Target: Excinuclease ABC subunit C, from Bacteroidota (possibly one domain of it): MFSTYIIYSQTADKYYVGSSSNPEDRLKKHRNKNKGFTNQASDWEFVFQKSFEDKSHALSYEREIKSWKSRKKIEKLIVESAKISG

Starting binder, a nanobody numbered sequentially along the chain shown: QVQLVESGGGLVQPGRSLRLSCAASGYTVSSRINAWYRQAPGKQRELVASIFPNGNTYYADSVKGRFTISRDNGKNTVYLQMNSLKPEDTAVYYCNVIKSDYWGQGTQVTVSS

Modelled complex:
Amino acid sequence: MFSTYIIYSQTADKYYVGSSSNPEDRLKKHRNKNKGFTNQASDWEFVFQKSFEDKSHALSYEREIKSWKSRKKIEKLIVESAKISG
Amino acid sequence: QVQLVESGGGLVQPGRSLRLSCAASGYTVSSRINAWYRQAPGKQRELVASIFPNGNTYYADSVKGRFTISRDNGKNTVYLQMNSLKPEDTAVYYCNVIKSDYWGQGTQVTVSS
Repeated sequence: MFSTYIIYSQTADKYYVGSSSNPEDRLKKHRNKNKGFTNQASDWEFVFQKSFEDKSHALSYEREIKSWKSRKKIEKLIVESAKISG
Repeated sequence: QVQLVESGGGLVQPGRSLRLSCAASGYTVSSRINAWYRQAPGKQRELVASIFPNGNTYYADSVKGRFTISRDNGKNTVYLQMNSLKPEDTAVYYCNVIKSDYWGQGTQVTVSS
């Protein structure tokens, strides 16, 4: 079970897209201001997750989302994923 | 930790207006994606409107032009202004934060002549 996820920081006003078999563990690392994009802030929160049976599909979906280079498309994805059952 | 309390529902005639309120505690409404959902009897809970930290808003097609989501950061409260109400808008309305598992009691809106 692998997931593609999106996290948001109000402090940075930015989204980050990643993949992991353990998104909660990754979130802890993002909040600890490790090296990389997410070291700008410590207030990251999940706004999207989608699970896949294998790592290859999760990574492919992550690459697709990153390729949009579009905040508007990311926000649309978040809303569409939340349409049913919150 | 997150708590959301909905209020402002009622029984109204078609074409009238209501304003729902969502008092939030345990987080700052401007820091998360806040949303209103509704659930009619026998149906799935559906997203009605959302407001992002930067102020961007999204609406279900069925309510566009009639409903407006807003927030008051000083009162830590989210609102839903519902104009031109139709019988199809009858539901229990819930506020929530996207990716939250918490659901309150909601507030009943009934539109009937």

The structures and binding outcomes here all come from computer models; none has been measured.

## Design 1: S30H, S31G, Y58P

Three mutations are made to the starting binder, the first parent. In CDR1, S30 hydrogen-bonds to the target's Q10 through both backbone and side chain, and S31 rests against the same residue. In CDR2, Y58 hydrogen-bonds to the target's E75 and packs against V79. Does the S30H, S31G, Y58P variant retain, exceed, or fall short of the parent's binding?

Result: It is predicted to fall short, by a plain margin, so the parent stays. H30 and G31 keep only faint contact with Q10, and P58 has no lasting contact. Proline probably cannot replace tyrosine here because it lacks both the hydroxyl and the aromatic ring, though the three mutations are not separated.

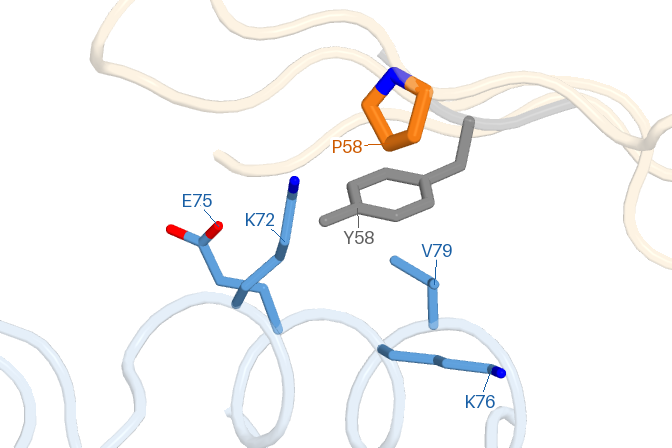
Close-up of Y58P, with the old side chain in gray, the new one in orange and target residues including E75 and V79 in blue. Throughout, dashed lines are the polar contacts of just the one model drawn; only those that persist from model to model count as bonds in the text.

## Design 2: F52Y, P53E, Y58E

All three mutations fall in CDR2 of the same parent. F52 packs against the target's E75, I78 and V79; P53 sits on Y8; Y58 reaches E75 and V79. Is the combination beneficial, detrimental, or neutral?

Result: Detrimental, and the predicted loss is large. The parent is kept. The model gives no trustworthy placement, so new contacts cannot be read. One likely problem is charge: E58 would put a negative side chain where Y58 met the target's own negative E75.

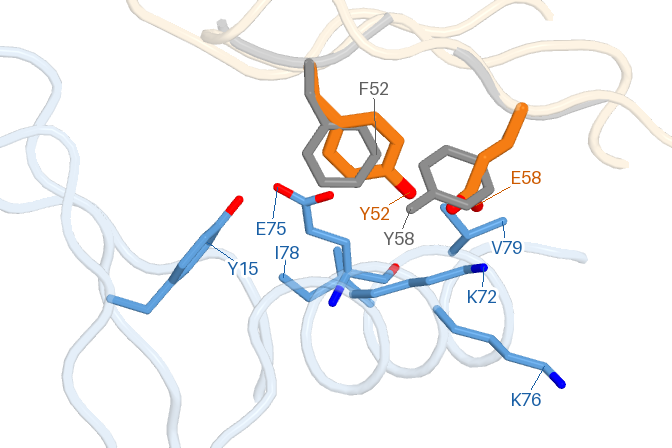
Close-up of F52Y and Y58E, laid onto the earlier design's pose, with target residues E75, I78 and V79 among those drawn.

## Design 3: I98L, K99N

Attention moves to CDR3. In the parent, I98 packs against the target's I78 and A82, while K99 lies along the strand residues F46, V47 and F48. Do I98L and K99N disrupt the binder's association with the target?

Result: Yes, a large disruption is predicted, and neither mutation is carried forward. The modelled pose is too uncertain to show what L98 and N99 touch. Asparagine is shorter than lysine and polar, so it probably covers the strand less well, but I98L may share the blame.

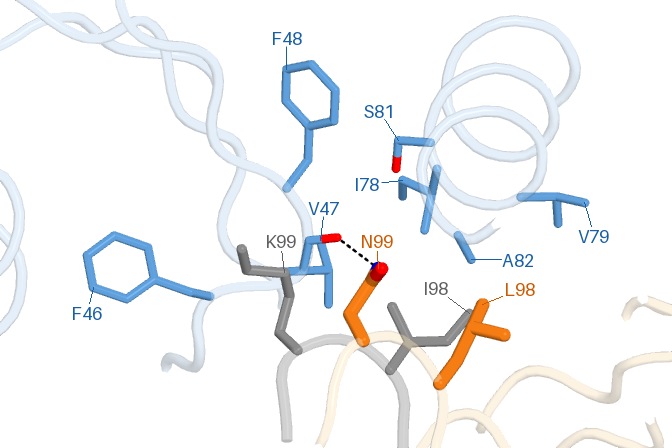
Close-up of K99N and I98L, with target residues F46, V47, F48, I78 and A82 among those drawn.

## Design 4: S31Y, K99N

K99N returns, now with S31Y in CDR1. The parent's S31 packs on the target's Q10, and K99 covers F46, V47 and F48. Does this variant retain, exceed, or fall short of the parent's binding?

Result: It falls far short, according to the prediction, and the parent stands. Again no reliable pose emerges. K99N is common to this design and the previous one, which fits the idea that a short polar side chain suits the strand poorly. S31Y cannot be judged from this pairing.

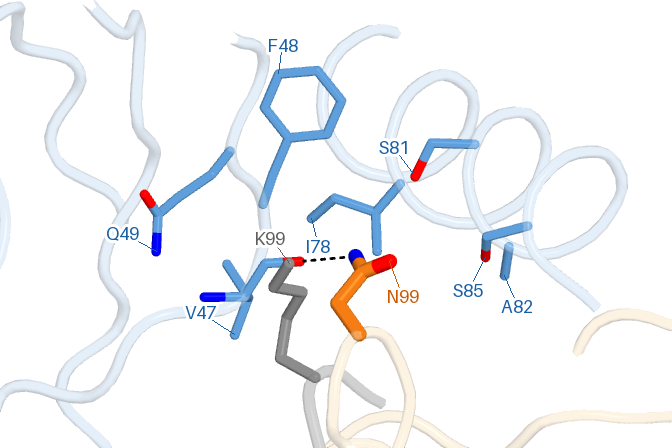
Close-up of K99N, with target residues V47, F48 and Q49 among those drawn.

## Design 5: S31G, I33D, F52Y

In the parent, S31 touches the target's Q10, I33 packs on V47, and F52 fills the space beside E75, I78 and V79. Choose one label for S31G, I33D and F52Y together: beneficial, detrimental, or neutral.

Result: Detrimental, with a large predicted drop. The parent is unchanged. The new contacts are unresolved, but I33D would set a negative charge against greasy V47, a plausible source of trouble. The design does not isolate it.

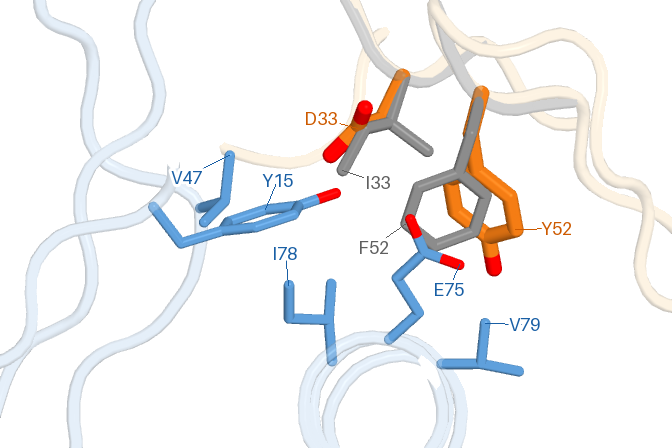
Close-up of F52Y and I33D, laid onto the earlier design's pose, with target residues V47, E75, I78 and V79 among those drawn.

## Design 6: F52L, K99F

One mutation removes an aromatic ring and the other adds one. F52 still packs on the target's E75, I78 and V79, and K99 on F46, V47 and F48. Is the binder's association with the target disrupted?

Result: Yes, and severely, by the model's estimate. The parent keeps both original residues. No dependable pose shows where L52 or F99 would sit. Leucine is greasy but lacks phenylalanine's flat ring, so F52L may be the costly half; this pair alone cannot settle it.

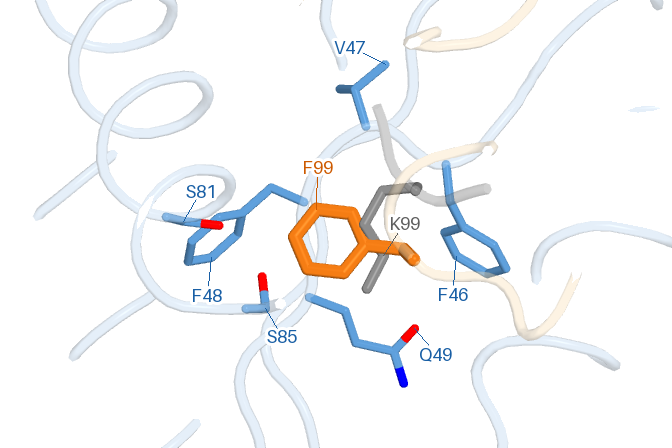
Close-up of K99F, with target residues F46, V47, F48 and Q49 among those drawn.

## Design 7: S30G, S31Y

Two neighbouring CDR1 serines change. S30 makes backbone and side-chain hydrogen bonds to the target's Q10, and S31 packs on it. Does the S30G, S31Y variant retain, exceed, or fall short of the parent's binding?

Result: It is predicted to exceed it, plainly, and becomes the new parent with G30 and Y31. G30 now only grazes Q10, while Y31 packs on it. The larger aromatic side chain probably offers more surface than serine, enough to offset the lost hydrogen bonds. K99 also gains contact with Q49, though several contacts elsewhere disappear.

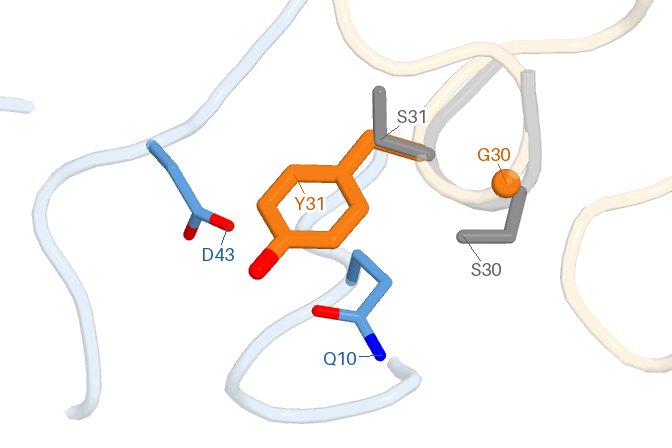
Close-up of S31Y and S30G, with target residues Q10 and D43 drawn.

## Design 8: Y31I, F52G

The new parent's Y31 packs on the target's Q10, and F52 on E75, I78 and V79. Are Y31I and F52G, taken together, beneficial, detrimental, or neutral?

Result: Detrimental, by a large predicted margin; Y31 and F52 remain. I31 actually gains contact with Y8 and a backbone hydrogen bond to it, while still packing on Q10. G52, however, has no steady contact, and the whole pose shifts. With no side chain, glycine probably leaves the space beside I78 and V79 poorly filled.

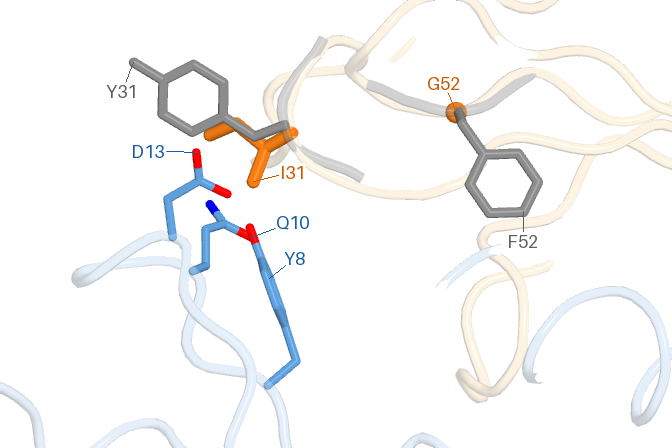
Close-up of Y31I and F52G, with the old binder laid onto the new pose and target residues Y8, Q10 and D13 drawn.

## Design 9: Y31E, S50A

Y31 packs on the target's Q10; S50, in CDR2, only grazes V79. Do Y31E and S50A disrupt the association?

Result: Yes, plainly, by prediction, so the parent stays. E31 still packs on Q10, but A50 loses the slight touch on V79. Elsewhere, F52 loses I78 and K99 loses Q49, while L47 gains a backbone hydrogen bond with K83. Glutamate lacks tyrosine's aromatic surface, which may matter, but these mixed contacts do not fully explain the drop.

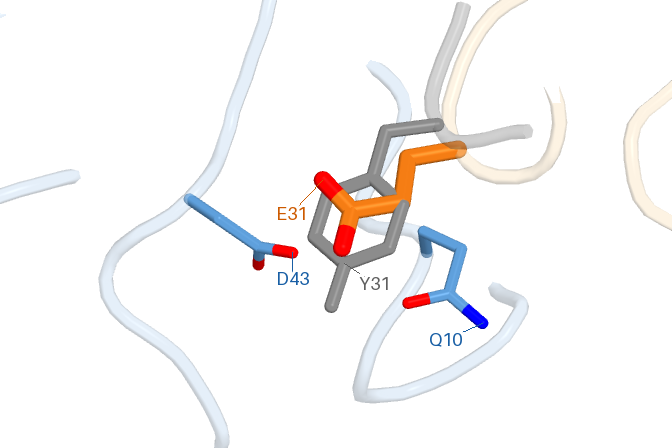
Close-up of Y31E, with target residues Q10 and D43 drawn.

## Design 10: Y31R, R32H

Next to Y31, which packs on the target's Q10, the parent's R32 packs on E45 and forms a salt bridge with it. Does the Y31R, R32H variant retain, exceed, or fall short of the parent's binding?

Result: It falls far short in the prediction, and neither mutation is kept. R31 still packs on Q10, and H32 still touches E45, but the salt bridge is gone. Histidine is often uncharged, so it is probably a weaker partner for the negative E45.

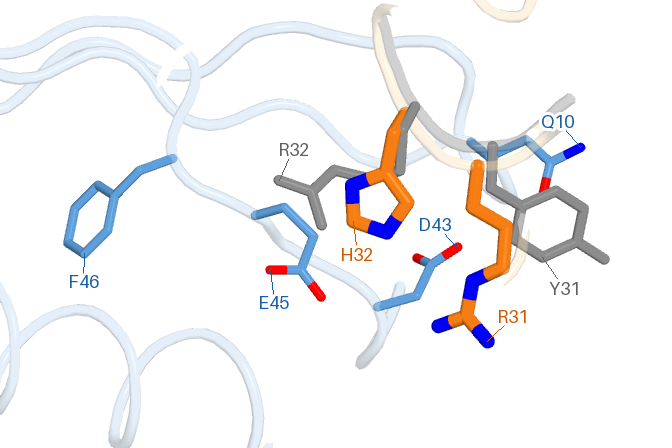
Close-up of Y31R and R32H, with target residues Q10 and E45 among those drawn.

## Design 11: R32I, Y58H

R32 again gives up its place beside the target's E45, and Y58, which packs on V79, becomes histidine. Which label fits: beneficial, detrimental, or neutral?

Result: Detrimental, with a large predicted loss. R32 and Y58 stay in the parent. The pose is unreliable, so the new contacts remain unknown. Isoleucine has no charge with which to answer E45, a likely handicap, but Y58H could contribute too.

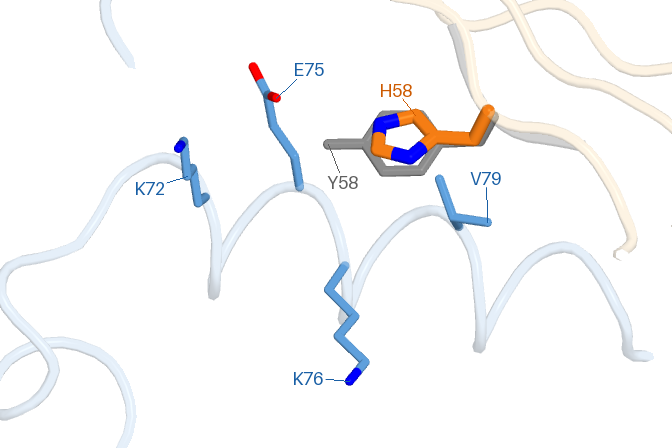
Close-up of Y58H, with target residues E75 and V79 among those drawn.

## Design 12: N54K, Y58F, K99F

The parent's N54 barely reaches the target's R71 and E75. Y58 packs on V79, and K99 on F46, V47, F48 and Q49. Do these three mutations disrupt the binder's association with the target?

Result: No, association is predicted to improve plainly, and K54, F58 and F99 join the parent. K54 packs on D13 and forms a salt bridge with it, pairing opposite charges. F58 touches E75 as well as V79, and F99 keeps all four of K99's contacts. The credit cannot be divided. K99F also appeared in the losing design with F52L, so its setting matters.

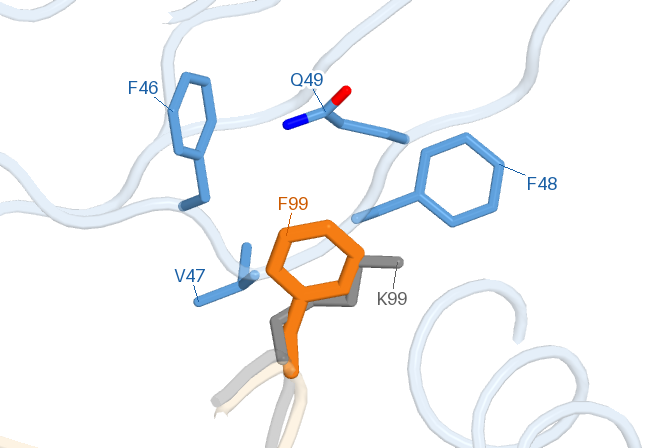
Close-up of K99F, with target residues F46, V47, F48 and Q49 drawn.

## Design 13: I33F, I98L, F99Y

The parent's I33 packs on the target's V47, I98 on A82, and F99 on F46, V47, F48 and Q49. Does changing all three retain, exceed, or fall short of the parent's binding?

Result: It falls well short, as modelled, and all three original residues stay. No firm pose is available. The changes look conservative, but F99Y adds a polar hydroxyl in a largely greasy setting, and I33F adds bulk. Either could hurt; the design does not say which.

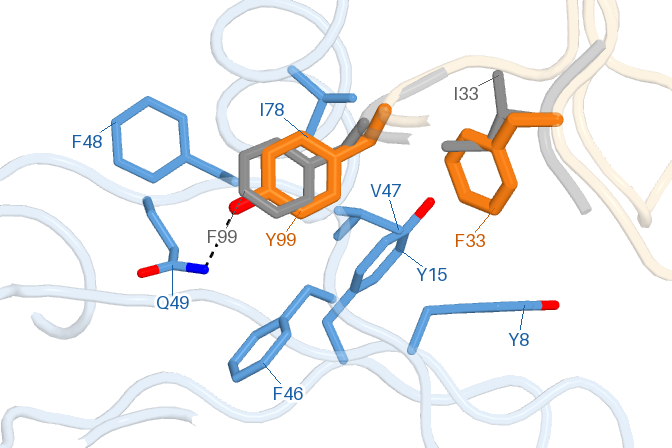
Close-up of F99Y and I33F, with target residues F46, V47, F48 and Q49 among those drawn.

## Design 14: Y31L, P53M

Y31 packs on the target's Q10 and P53 on Y8. Choose a label for Y31L with P53M: beneficial, detrimental, or neutral.

Result: Detrimental, and the predicted drop is large, so the parent holds. Yet L31 still packs on Q10 and M53 on Y8. R32 no longer packs on E45. Losing the aromatic ring at 31 may contribute, but the contacts do not account for so large a fall.

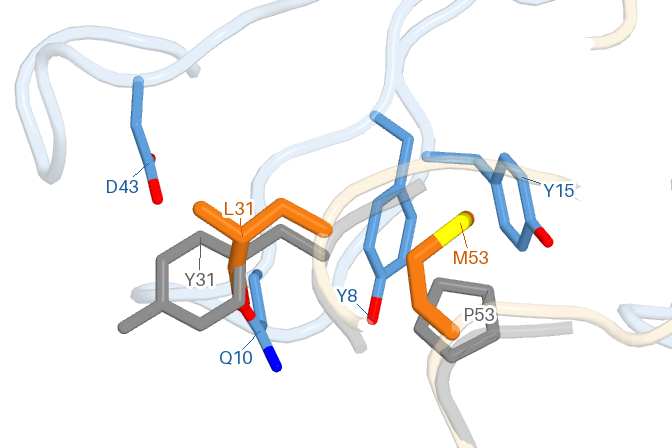
Close-up of P53M and Y31L, with target residues Y8 and Q10 among those drawn.

## Design 15: Y31H, F52R

Y31 gives up its place on the target's Q10 to histidine, and F52, packed on E75, I78 and V79, becomes arginine. Is association disrupted?

Result: Yes, strongly, by prediction. Neither mutation enters the parent. The new side chains cannot be placed with confidence. F52R probably suffers from bringing a charge up to greasy I78 and V79, even with negative E75 nearby.

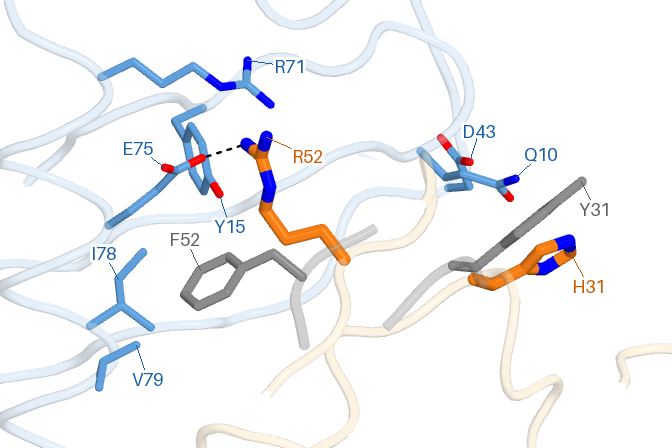
Close-up of F52R and Y31H, with target residues Q10, E75, I78 and V79 among those drawn.

## Design 16: Y31W, F52R

F52R returns, this time with a larger aromatic residue at 31. The parent's contacts are the same: Y31 on the target's Q10, F52 on E75, I78 and V79. Does the variant retain, exceed, or fall short of the parent's binding?

Result: It is again predicted to fall far short, and the parent is unchanged. The pose is unresolved. Keeping an aromatic residue at 31 does not rescue F52R, which is consistent with arginine being the main problem, though W31 is not tested alone.

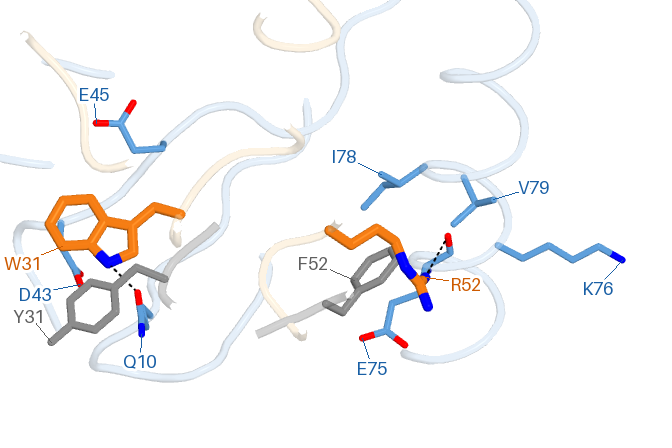
Close-up of Y31W and F52R, with target residues Q10, E75, I78 and V79 among those drawn.

## Design 17: S50N, F52P

S50 only brushes the target's V79, whereas F52 packs on E75, I78 and V79. Are S50N and F52P beneficial, detrimental, or neutral?

Result: Detrimental, with a large predicted loss; S50 and F52 stay. The model offers no dependable contacts for N50 or P52. Proline is smaller than phenylalanine and not aromatic, so it probably fills this space poorly. S50N's share is unknown.

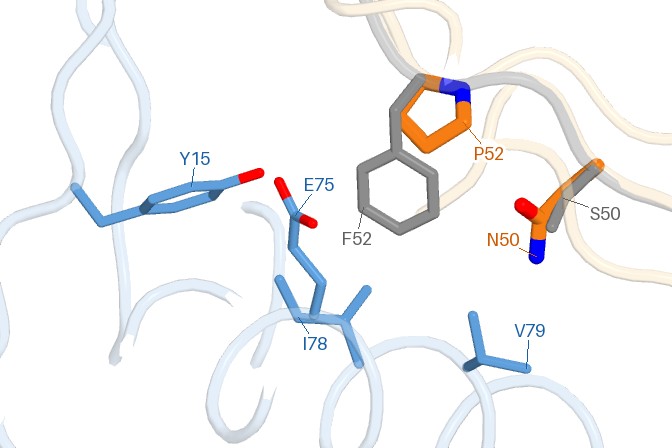
Close-up of F52P and S50N, laid onto the earlier design's pose, with target residues E75, I78 and V79 among those drawn.

## Design 18: G30N, S50L

Both parent residues make slight contact: G30 with the target's Q10, S50 with V79. Do G30N and S50L disrupt the association?

Result: No, association is predicted to strengthen plainly, and N30 and L50 join the parent. N30 still only skims Q10, but L50 packs on V79. Leucine probably suits this greasy neighbour better than small, polar serine. I33 also gains I78, and F58 gains K83 while losing E75.

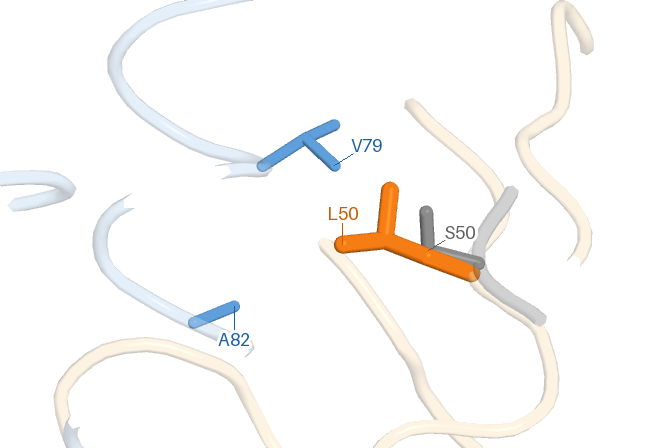
Close-up of S50L, with target residues V79 and A82 drawn.

## Design 19: Y31T, F52Y, P53Y

In the current parent, Y31 hydrogen-bonds to the target's Q10 and packs on it, F52 packs on E75, I78 and V79, and P53 sits on Y8. Does the triple variant retain, exceed, or fall short of the parent's binding?

Result: It falls far short, by prediction, and the parent remains. T31 hardly meets Q10. Y52 hydrogen-bonds to E75's backbone but loses I78 and V79, while Y53 touches both Y8 and V47. R32's salt bridge to E45 also vanishes. The gains probably do not repay the lost greasy packing and charge pairing.

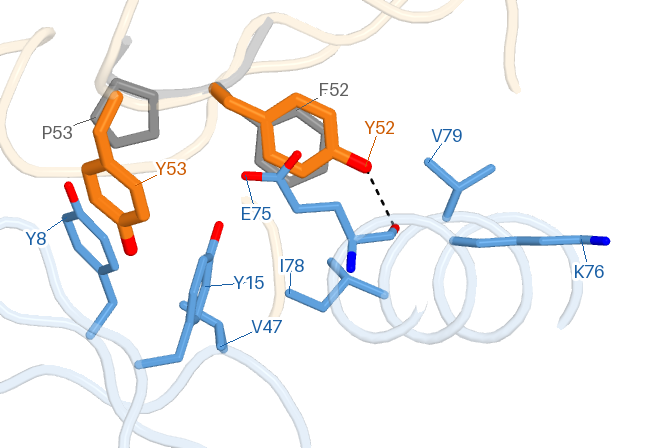
Close-up of F52Y and P53Y, with target residues Y8, V47, E75, I78 and V79 among those drawn.

## The overall best

Design 18 finishes as the best, predicted to bind far better than the starting binder. It carries N30, Y31, L50, K54, F58 and F99: QVQLVESGGGLVQPGRSLRLSCAASGYTVNYRINAWYRQAPGKQRELVALIFPKGNTFYADSVKGRFTISRDNGKNTVYLQMNSLKPEDTAVYYCNVIFSDYWGQGTQVTVSS

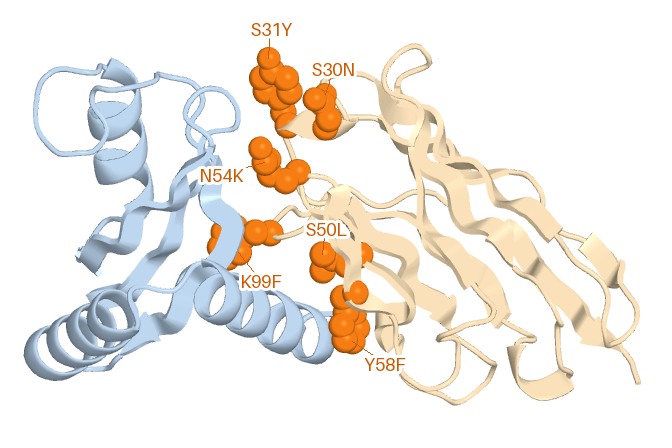
The whole final complex, with the target in pale blue, the binder in pale orange and the side chains that differ from the start as orange spheres.

## What this target wants from a binder

The predictions favor a greasy centre ringed by matched charges. At the centre, F52 packs on the target's E75, I78 and V79. Tyrosine, leucine, glycine, arginine and proline there all appear in much weaker designs, always with other mutations. L50 and F58 support it against V79; at 58, proline, glutamate and histidine appear only in losing designs. I33 meets V47 and I78, and neither aspartate nor phenylalanine improves a design there.

Along the strand F46 to Q49, the predictions favor a broad side chain at 99. Phenylalanine serves in the best design, while asparagine loses twice, each time in company. At 31, tyrosine is favored against Q10; every replacement tried loses, but none is tested alone.

At the edges, positive charge suits the target's acids: R32 pairs with E45, and K54 with D13. Proline at 53, resting on Y8, is best left alone on present evidence. Framework residues Y37, R45 and L47, never varied, also hold the target's A82, K83 and G86.

What to avoid, then, is charge or lost bulk at 52, loss of positive charge at 32, and short polar residues at 99. Because most mutations come in groups, these are leanings from a model, not proven rules.